User: The target is a thioredoxin-like fold domain-containing protein from an unclassified Chloroflexota bacterium, possibly just one domain of it. The binder is a nanobody.

Target sequence: MEIKILCYRTPVCYSVWRVVQQAINQLSPQFPDADITINMIKDSTEIAKYTHNLLLPSLVINEKLICSGHIPSNEEVVAWLQVALATSGYQPVAMNG

Starting nanobody: QVQLQESGGGLVQAGGSLRLSCAKSGRTRVLNGMGWFRQAPGKEREFVAAIRQFDGSTNYADSVKGRFTILRDKGMNTAYLQMNSLEPEDTAVYYCAATTNDGPFPEAPKFWGQGTQVTVSS

Structure prediction before any mutation:
Amino acid sequence: MEIKILCYRTPVCYSVWRVVQQAINQLSPQFPDADITINMIKDSTEIAKYTHNLLLPSLVINEKLICSGHIPSNEEVVAWLQVALATSGYQPVAMNG
Amino acid sequence: QVQLQESGGGLVQAGGSLRLSCAKSGRTRVLNGMGWFRQAPGKEREFVAAIRQFDGSTNYADSVKGRFTILRDKGMNTAYLQMNSLEPEDTAVYYCAATTNDGPFPEAPKFWGQGTQVTVSS
Repeated sequence: MEIKILCYRTPVCYSVWRVVQQAINQLSPQFPDADITINMIKDSTEIAKYTHNLLLPSLVINEKLICSGHIPSNEEVVAWLQVALATSGYQPVAMNG
Repeated sequence: QVQLQESGGGLVQAGGSLRLSCAKSGRTRVLNGMGWFRQAPGKEREFVAAIRQFDGSTNYADSVKGRFTILRDKGMNTAYLQMNSLEPEDTAVYYCAATTNDGPFPEAPKFWGQGTQVTVSS
């Protein structure tokens, strides 16, 4: 499973990266063995593959543009990652103690 | 749950080299950084080196600059410490450490390995 963060300015890139990191770590008890790669994409040619109007920052999950033009909330990213993990074939482990 | 396991310690002559490895369990968990600390007998634990997940930037204690190099794999599931030009003063237990915080290493490591002994004979 691959997450791409499309951004030009490092502080914006880092803000999105932190939200994504926190969402992954919140989900990690349910999906302890998911193979998740996070890539920062600052190259305009690569960015253009996903968005035509260069609305940044943007988040791409498994080659699908998920949001553009703002830093997403933790809740949004958690919800999107839960769907993407299930779609990638990961099964959540039982959390009920 | 993140577990850290060091390897590569041992006995080496002064001027020699060693490479330590630290493997992270819990593949999904995304760390902010990994690093190394050391503790010599009768001394406080001290920072050695760290590397950040976000940009791969490194930081070193003054006592090891130019001699030690911290490395990682792409996923930061393994960190390495290449130690060159070893001196008897480098003798210590070396601990792998990791953090999920923004704060600068060394202030807030959250996860620790059990340590590996490095002994540098004169």

Where is the site?

Advisor: It covers a helical stretch of the target from Thr10 to Ser28, the loop from Phe31 to Ala34, and a strand from Asp35 to Met40. Nanobody numbering is sequential along the chain. All structures and binding effects here are computed, not measured.

User: The first round has two CDR1 replacements, arginine 29 to tyrosine and asparagine 32 to tyrosine. Arg29 lies against target Asn25, and Asn32 hydrogen-bonds to target Gln21. Is the effect on affinity positive, negative or null?

Advisor: Positive, as predicted, so this becomes the current lead. Tyr29 still meets Asn25, while Tyr32 rests against target Tyr14 and Trp17. Aromatic packing plausibly helps, though neither replacement can be credited alone.

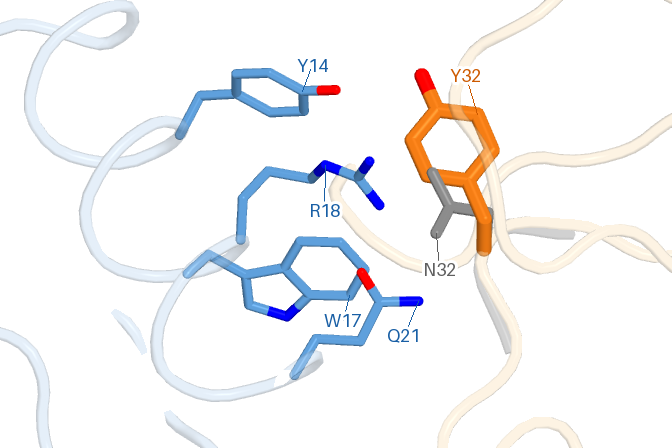
Asparagine 32 to tyrosine, with the old side chain gray, the new one orange, and target Tyr14, Trp17, Arg18 and Gln21 blue. Here and below, any dashes link polar atoms that lie close in one sampled model; a bond that most other predictions lack is treated as absent in the text.

User: Consider arginine 27 to valine with tyrosine 29 to tryptophan. In CDR1, Arg27 hydrogen-bonds to the target backbone at Pro32 and Asp33, and Tyr29 contacts target Asn25. Does binding rise, fall or hold?

Advisor: Predicted binding falls sharply. Trp29 adds contact with target Ser28, but Val27 only grazes the target loop, and binder Thr28 loses hydrogen bonds to Pro32 and Asp33 there. That loosening may be the cost, from either replacement.

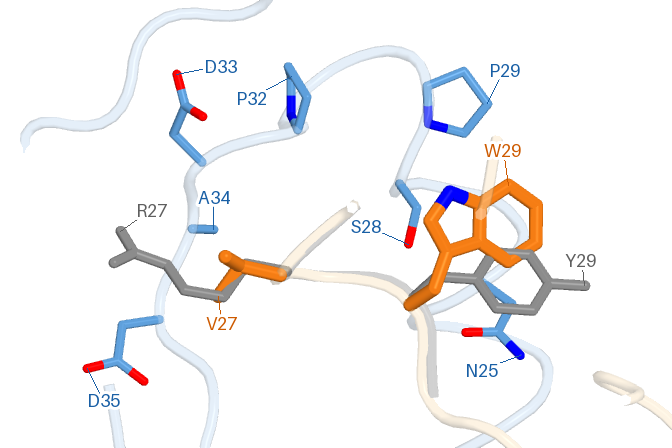
Arginine 27 to valine and tyrosine 29 to tryptophan, with target Asn25, Ser28, Pro32 and Asp33.

User: Is the interaction likely to be reinforced by valine 30 to asparagine with aspartate 102 to glutamate? Val30 in CDR1 nestles against target Gln21, Ile24 and Ile38, its backbone bonding to Gln21 and Asn25. Asp102 in CDR3 hydrogen-bonds to target Tyr14.

Advisor: No, it is predicted to be badly undermined, and no reliable binding arrangement emerges. A polar amide may suit the isoleucines poorly, but the glutamate could also contribute.

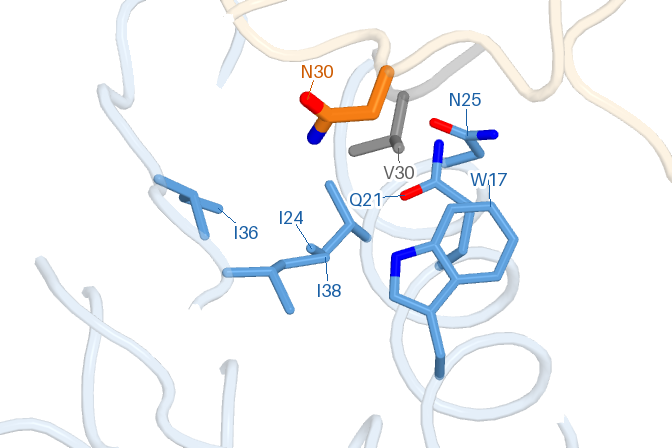
Valine 30 to asparagine, with target Gln21, Ile24, Asn25 and Ile38.

User: Arg52 in CDR2 only brushes target Tyr14. Does arginine 52 to leucine make a better or a worse binder?

Advisor: A worse one, by prediction. Leu52 makes no lasting target contact, and binder Asp102 loses its bond to Tyr14. The arginine may help position nearby loops.

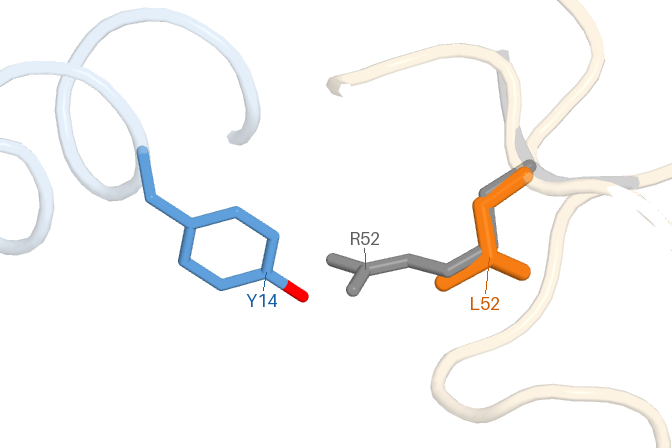
Arginine 52 to leucine, with target Tyr14.

User: Can I order valine 30 to alanine without losing binding? That is the valine against target Gln21, Ile24 and Ile38.

Advisor: No, binding is expected to drop steeply. Ala30 still touches Gln21 and Ile24, but loses Ile38 and the backbone bond to Gln21. A lone methyl group probably underfills this hydrophobic patch.

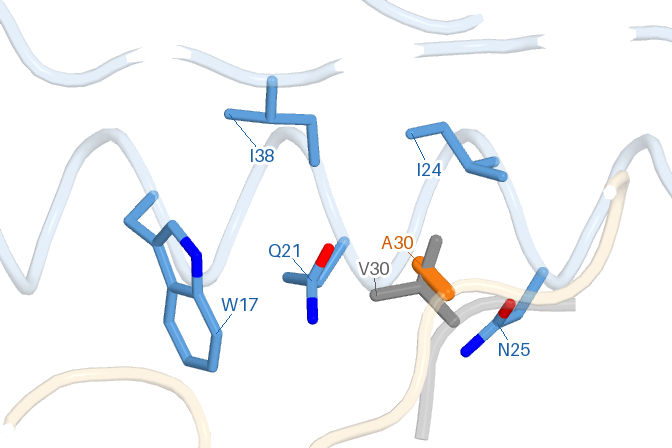
Valine 30 to alanine, with target Gln21, Ile24 and Ile38.

User: Is the effect of arginine 27 to asparagine positive, negative or null? Arg27 bonds to the backbone of target Pro32 and Asp33.

Advisor: The predicted effect is negative. Asn27 skims target Ser28 and Pro32. Binder Thr28 gains a bond to Ser28 but loses bonds to the target backbone from Pro32 to Ala34, suggesting that arginine helps seat its neighbor.

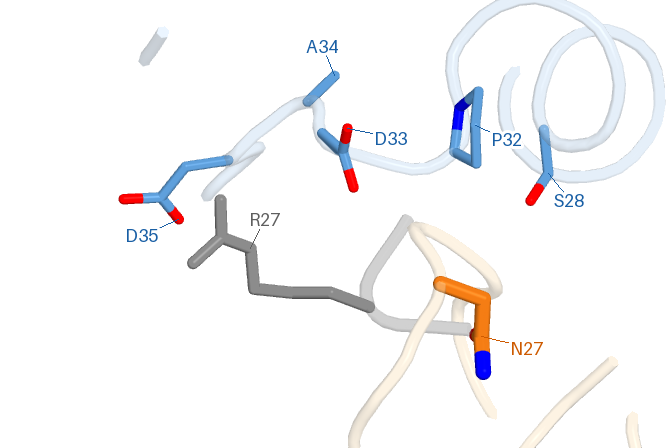
Arginine 27 to asparagine, with target Ser28, Pro32 and Asp33.

User: Consider proline 109 to valine, in CDR3, where the proline has no persistent target contact. Does it raise, lower or preserve binding?

Advisor: It raises predicted binding, and joins both tyrosines in the current lead. Val109 also stays off the target, but binder Asn101 gains a hydrogen bond to target Arg18, while binder Asp102 loses its bond to target Tyr14. Removing proline's backbone constraint may let CDR3 settle differently.

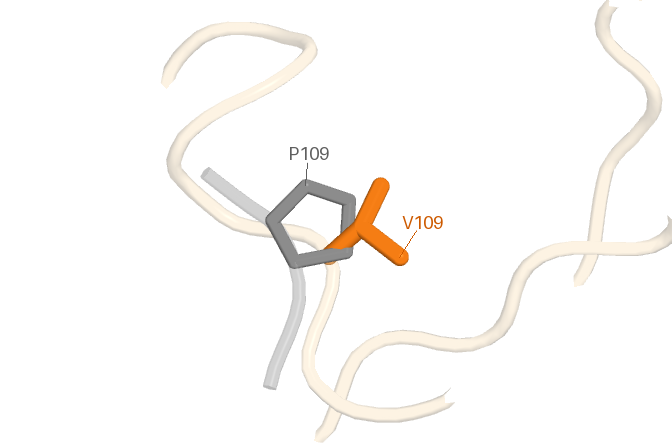
Proline 109 to valine, with no target residue near enough to draw.

User: Is tyrosine 29 to histidine likely to reinforce the interaction? Tyr29 rests on target Asn25.

Advisor: No, the prediction is a weaker interaction. His29 keeps that contact, so the local packing does not explain it. Farther away, binder Thr100 loses a backbone bond to target Arg18.

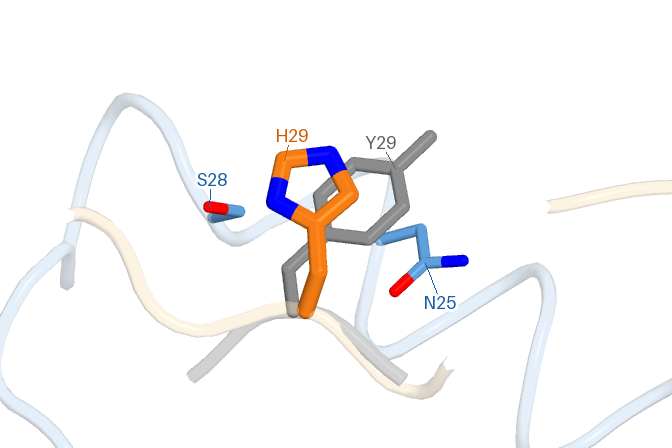
Tyrosine 29 to histidine, with target Asn25 and Ser28.

User: In the current lead, Arg27 merely skirts target Pro32 through Asp35. Does arginine 27 to leucine give a better or a worse binder?

Advisor: A much worse one, the prediction says. Leu27 leans on Pro32, while binder Thr28 loses its packing there and its bond to the backbone of target Phe31. The new contact seems to come at the threonine's expense.

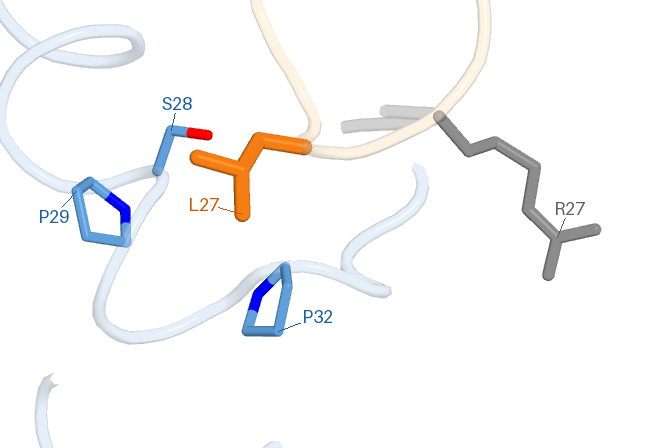
Arginine 27 to leucine, with the old binder overlaid on the new pose near target Ser28, Pro29 and Pro32.

User: Can I safely order threonine 28 to valine with tyrosine 29 to glutamate? Thr28 in CDR1 hydrogen-bonds to the target backbone from Phe31 to Ala34, and Tyr29 touches target Asn25.

Advisor: No, binding is expected to drop. Glu29 keeps its partner, but Val28 gives up the loop bonds and contacts target Ile24, Ser28 and Ile36. Valine resembles threonine without the hydroxyl, a plausible cause, although the glutamate may share the blame.

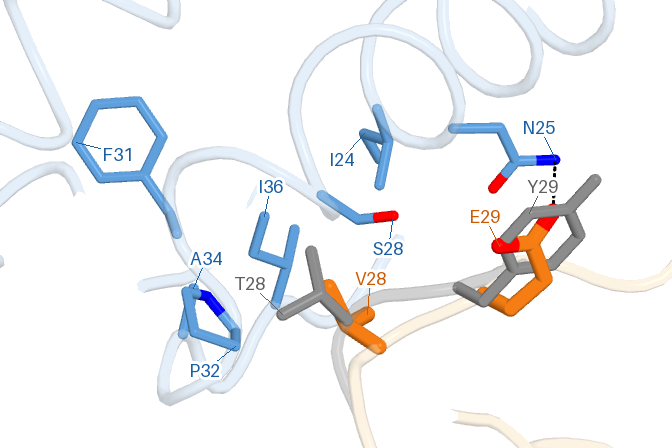
Threonine 28 to valine and tyrosine 29 to glutamate, with target Ile24, Asn25, Ser28, Pro32 and Ile36.

User: What about arginine 27 to alanine, given the arginine's light contact with the target loop? Positive, negative or null?

Advisor: Negative, as modelled. Ala27 sits against target Pro32, and binder Thr28 again loses its bond to target Phe31. Since a small side chain does this too, leucine's bulk is unlikely to be the whole explanation.

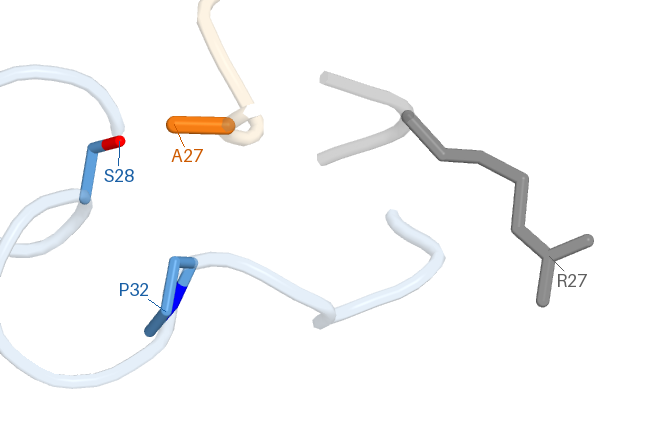
Arginine 27 to alanine, with the old binder overlaid on the new pose near target Ser28 and Pro32.

User: Consider arginine 27 to serine, at that same spot beside target Pro32 through Asp35. Does binding rise, fall or hold?

Advisor: Computed binding falls. Ser27 hydrogen-bonds to target Ser28, but binder Thr28 loses its bond to target Asp33, and binder Thr100 its bond to target Arg18. The new bond apparently does not compensate.

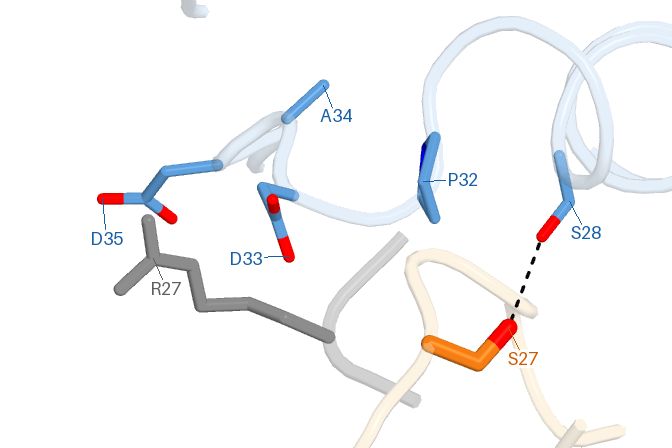
Arginine 27 to serine, with target Ser28, Pro32, Asp33 and Asp35.

User: Is the interaction likely to be reinforced by threonine 28 to serine with valine 30 to serine? Thr28 bonds along the target loop, and Val30 contacts target Gln21, Ile24 and Ile38.

Advisor: No, it is predicted to weaken greatly. Binder Ser28 touches only target Pro32, and binder Ser30 loses target Ile38. CDR3 also loses bonds to target Arg18 and Gln21. Both positions shed a branched side chain, which may loosen the fit, but their effects cannot be separated.

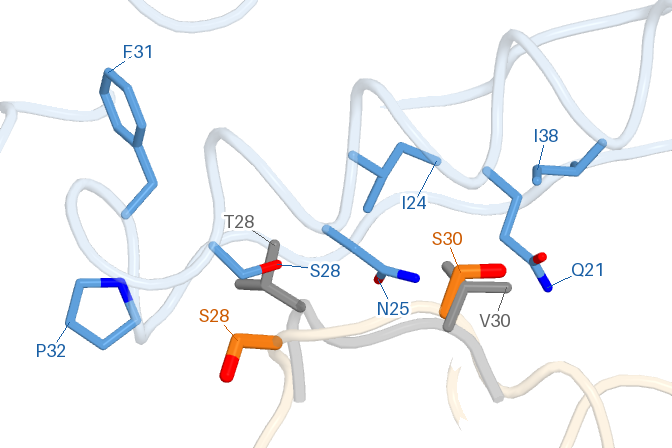
Threonine 28 to serine and valine 30 to serine, with target Gln21, Ile24, Pro32 and Ile38.

User: Does arginine 27 to aspartate with tyrosine 29 to serine make a better or a worse binder? Arg27 grazes the target from Pro32 to Asp35, and Tyr29 lies on target Asn25.

Advisor: The predicted binder is far worse, with no trustworthy pose. Repulsion from target Asp33 and Asp35 could contribute, as could losing the tyrosine ring.

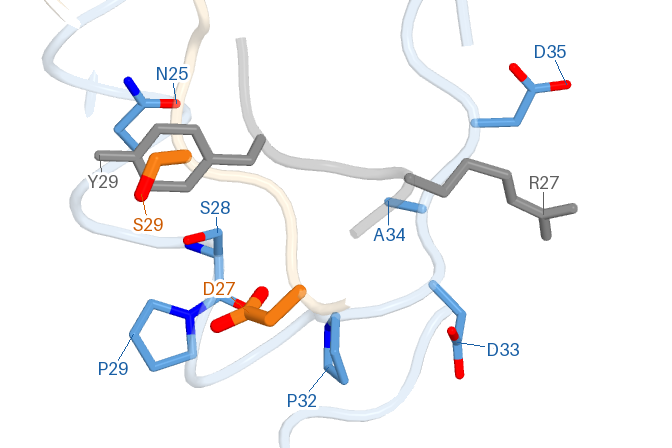
Arginine 27 to aspartate and tyrosine 29 to serine, overlaid on the earlier pose near target Asn25, Asp33 and Asp35.

User: Can I order valine 30 to proline and keep binding? Besides contacting the target isoleucines, Val30 makes backbone bonds to target Gln21 and Asn25.

Advisor: No, a large drop is predicted. Pro30 reaches target Ile24, Ile36 and Ile38, but the Asn25 bond disappears, the pose shifts, and binder Thr28 loses bonds to the target loop. Proline is hydrophobic, yet its ring and missing backbone NH probably disturb CDR1.

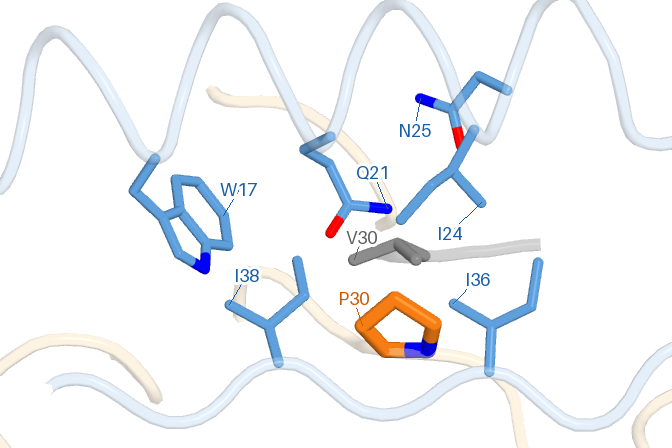
Valine 30 to proline, with target Gln21, Ile24, Asn25, Ile36 and Ile38.

User: Phe54 in CDR2 sits among target Thr10, Cys13, Tyr14, Trp17 and Met40. Is the effect of phenylalanine 54 to leucine positive, negative or null?

Advisor: Strongly negative in the prediction. The nanobody adopts a different pose, and Leu54 has no stable target contact. This pocket probably needs a broad, flat ring to fill it.

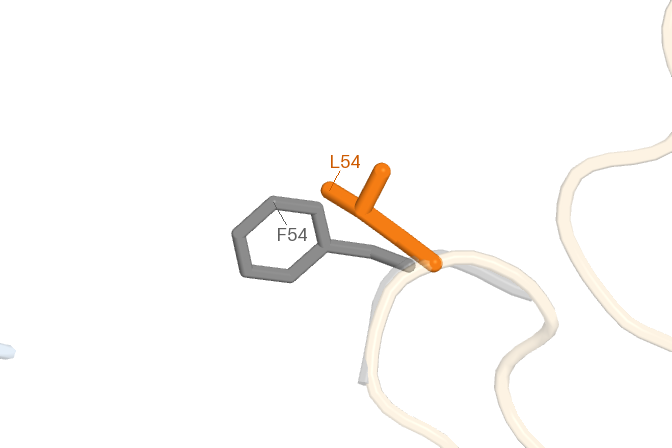
Phenylalanine 54 to leucine, with the old binder overlaid on the new pose and no target residue near enough to draw.

User: Consider arginine 27 to asparagine again, now with Val109 present and Arg27 only brushing the target loop. Does it raise, lower or preserve binding?

Advisor: It lowers predicted binding. Asn27 hardly reaches target Ser28 and Pro32, while binder Thr28 and Thr100 lose bonds to target Asp33 and Arg18, respectively. This again suggests a supporting role for arginine.

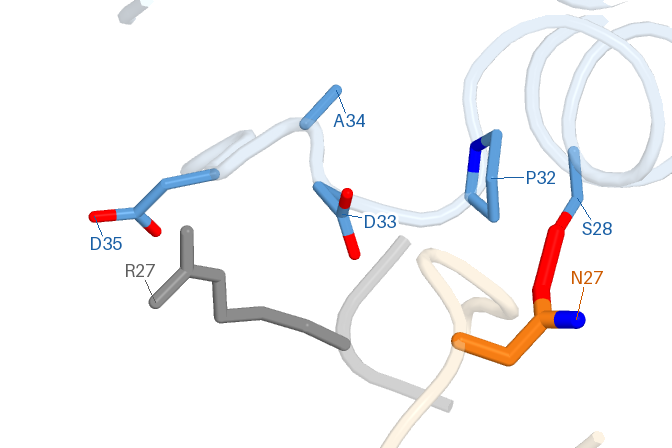
Arginine 27 to asparagine, with target Ser28, Pro32, Asp33 and Asp35.

User: Which design is best overall, and what does this target want?

Advisor: The best carries arginine 29 to tyrosine, asparagine 32 to tyrosine and proline 109 to valine. It is predicted to bind far better than the start, with a confidently modelled interface.

Final nanobody: QVQLQESGGGLVQAGGSLRLSCAKSGRTYVLYGMGWFRQAPGKEREFVAAIRQFDGSTNYADSVKGRFTILRDKGMNTAYLQMNSLEPEDTAVYYCAATTNDGPFPEAVKFWGQGTQVTVSS

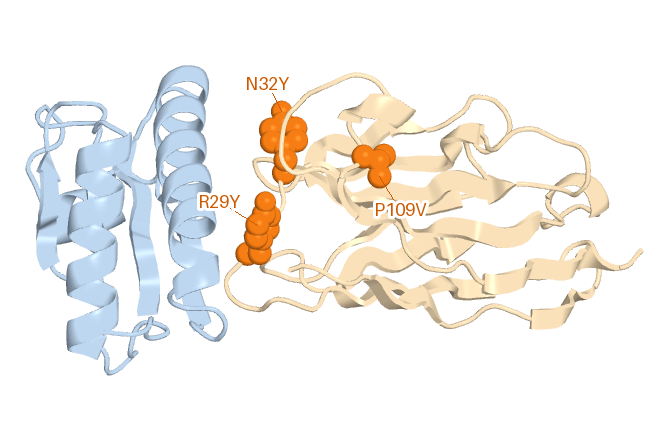
The whole final complex, with the target pale blue, the binder pale orange and the changed side chains as orange spheres.

The predictions favor an aromatic ring at binder position 54, in the pocket by target Tyr14, Trp17 and Met40, and a branched hydrophobic valine at 30, against target Ile24 and Ile38. Binder Thr28 supplies hydrogen bonds to the target loop backbone, though it is only ever replaced alongside another residue.

They also favor the binder's tyrosine pair, with 29 on target Asn25 and 32 against target Tyr14, Trp17 and Arg18. Valine at 109 seems to help indirectly, as binder Thr100 and Asn101 bond to target Arg18.

They argue against shrinking binder position 30 or putting proline there, against leucine at 54, and against histidine at 29. They also discourage replacing binder Arg27 or Arg52, whose slight contacts appear to understate their value.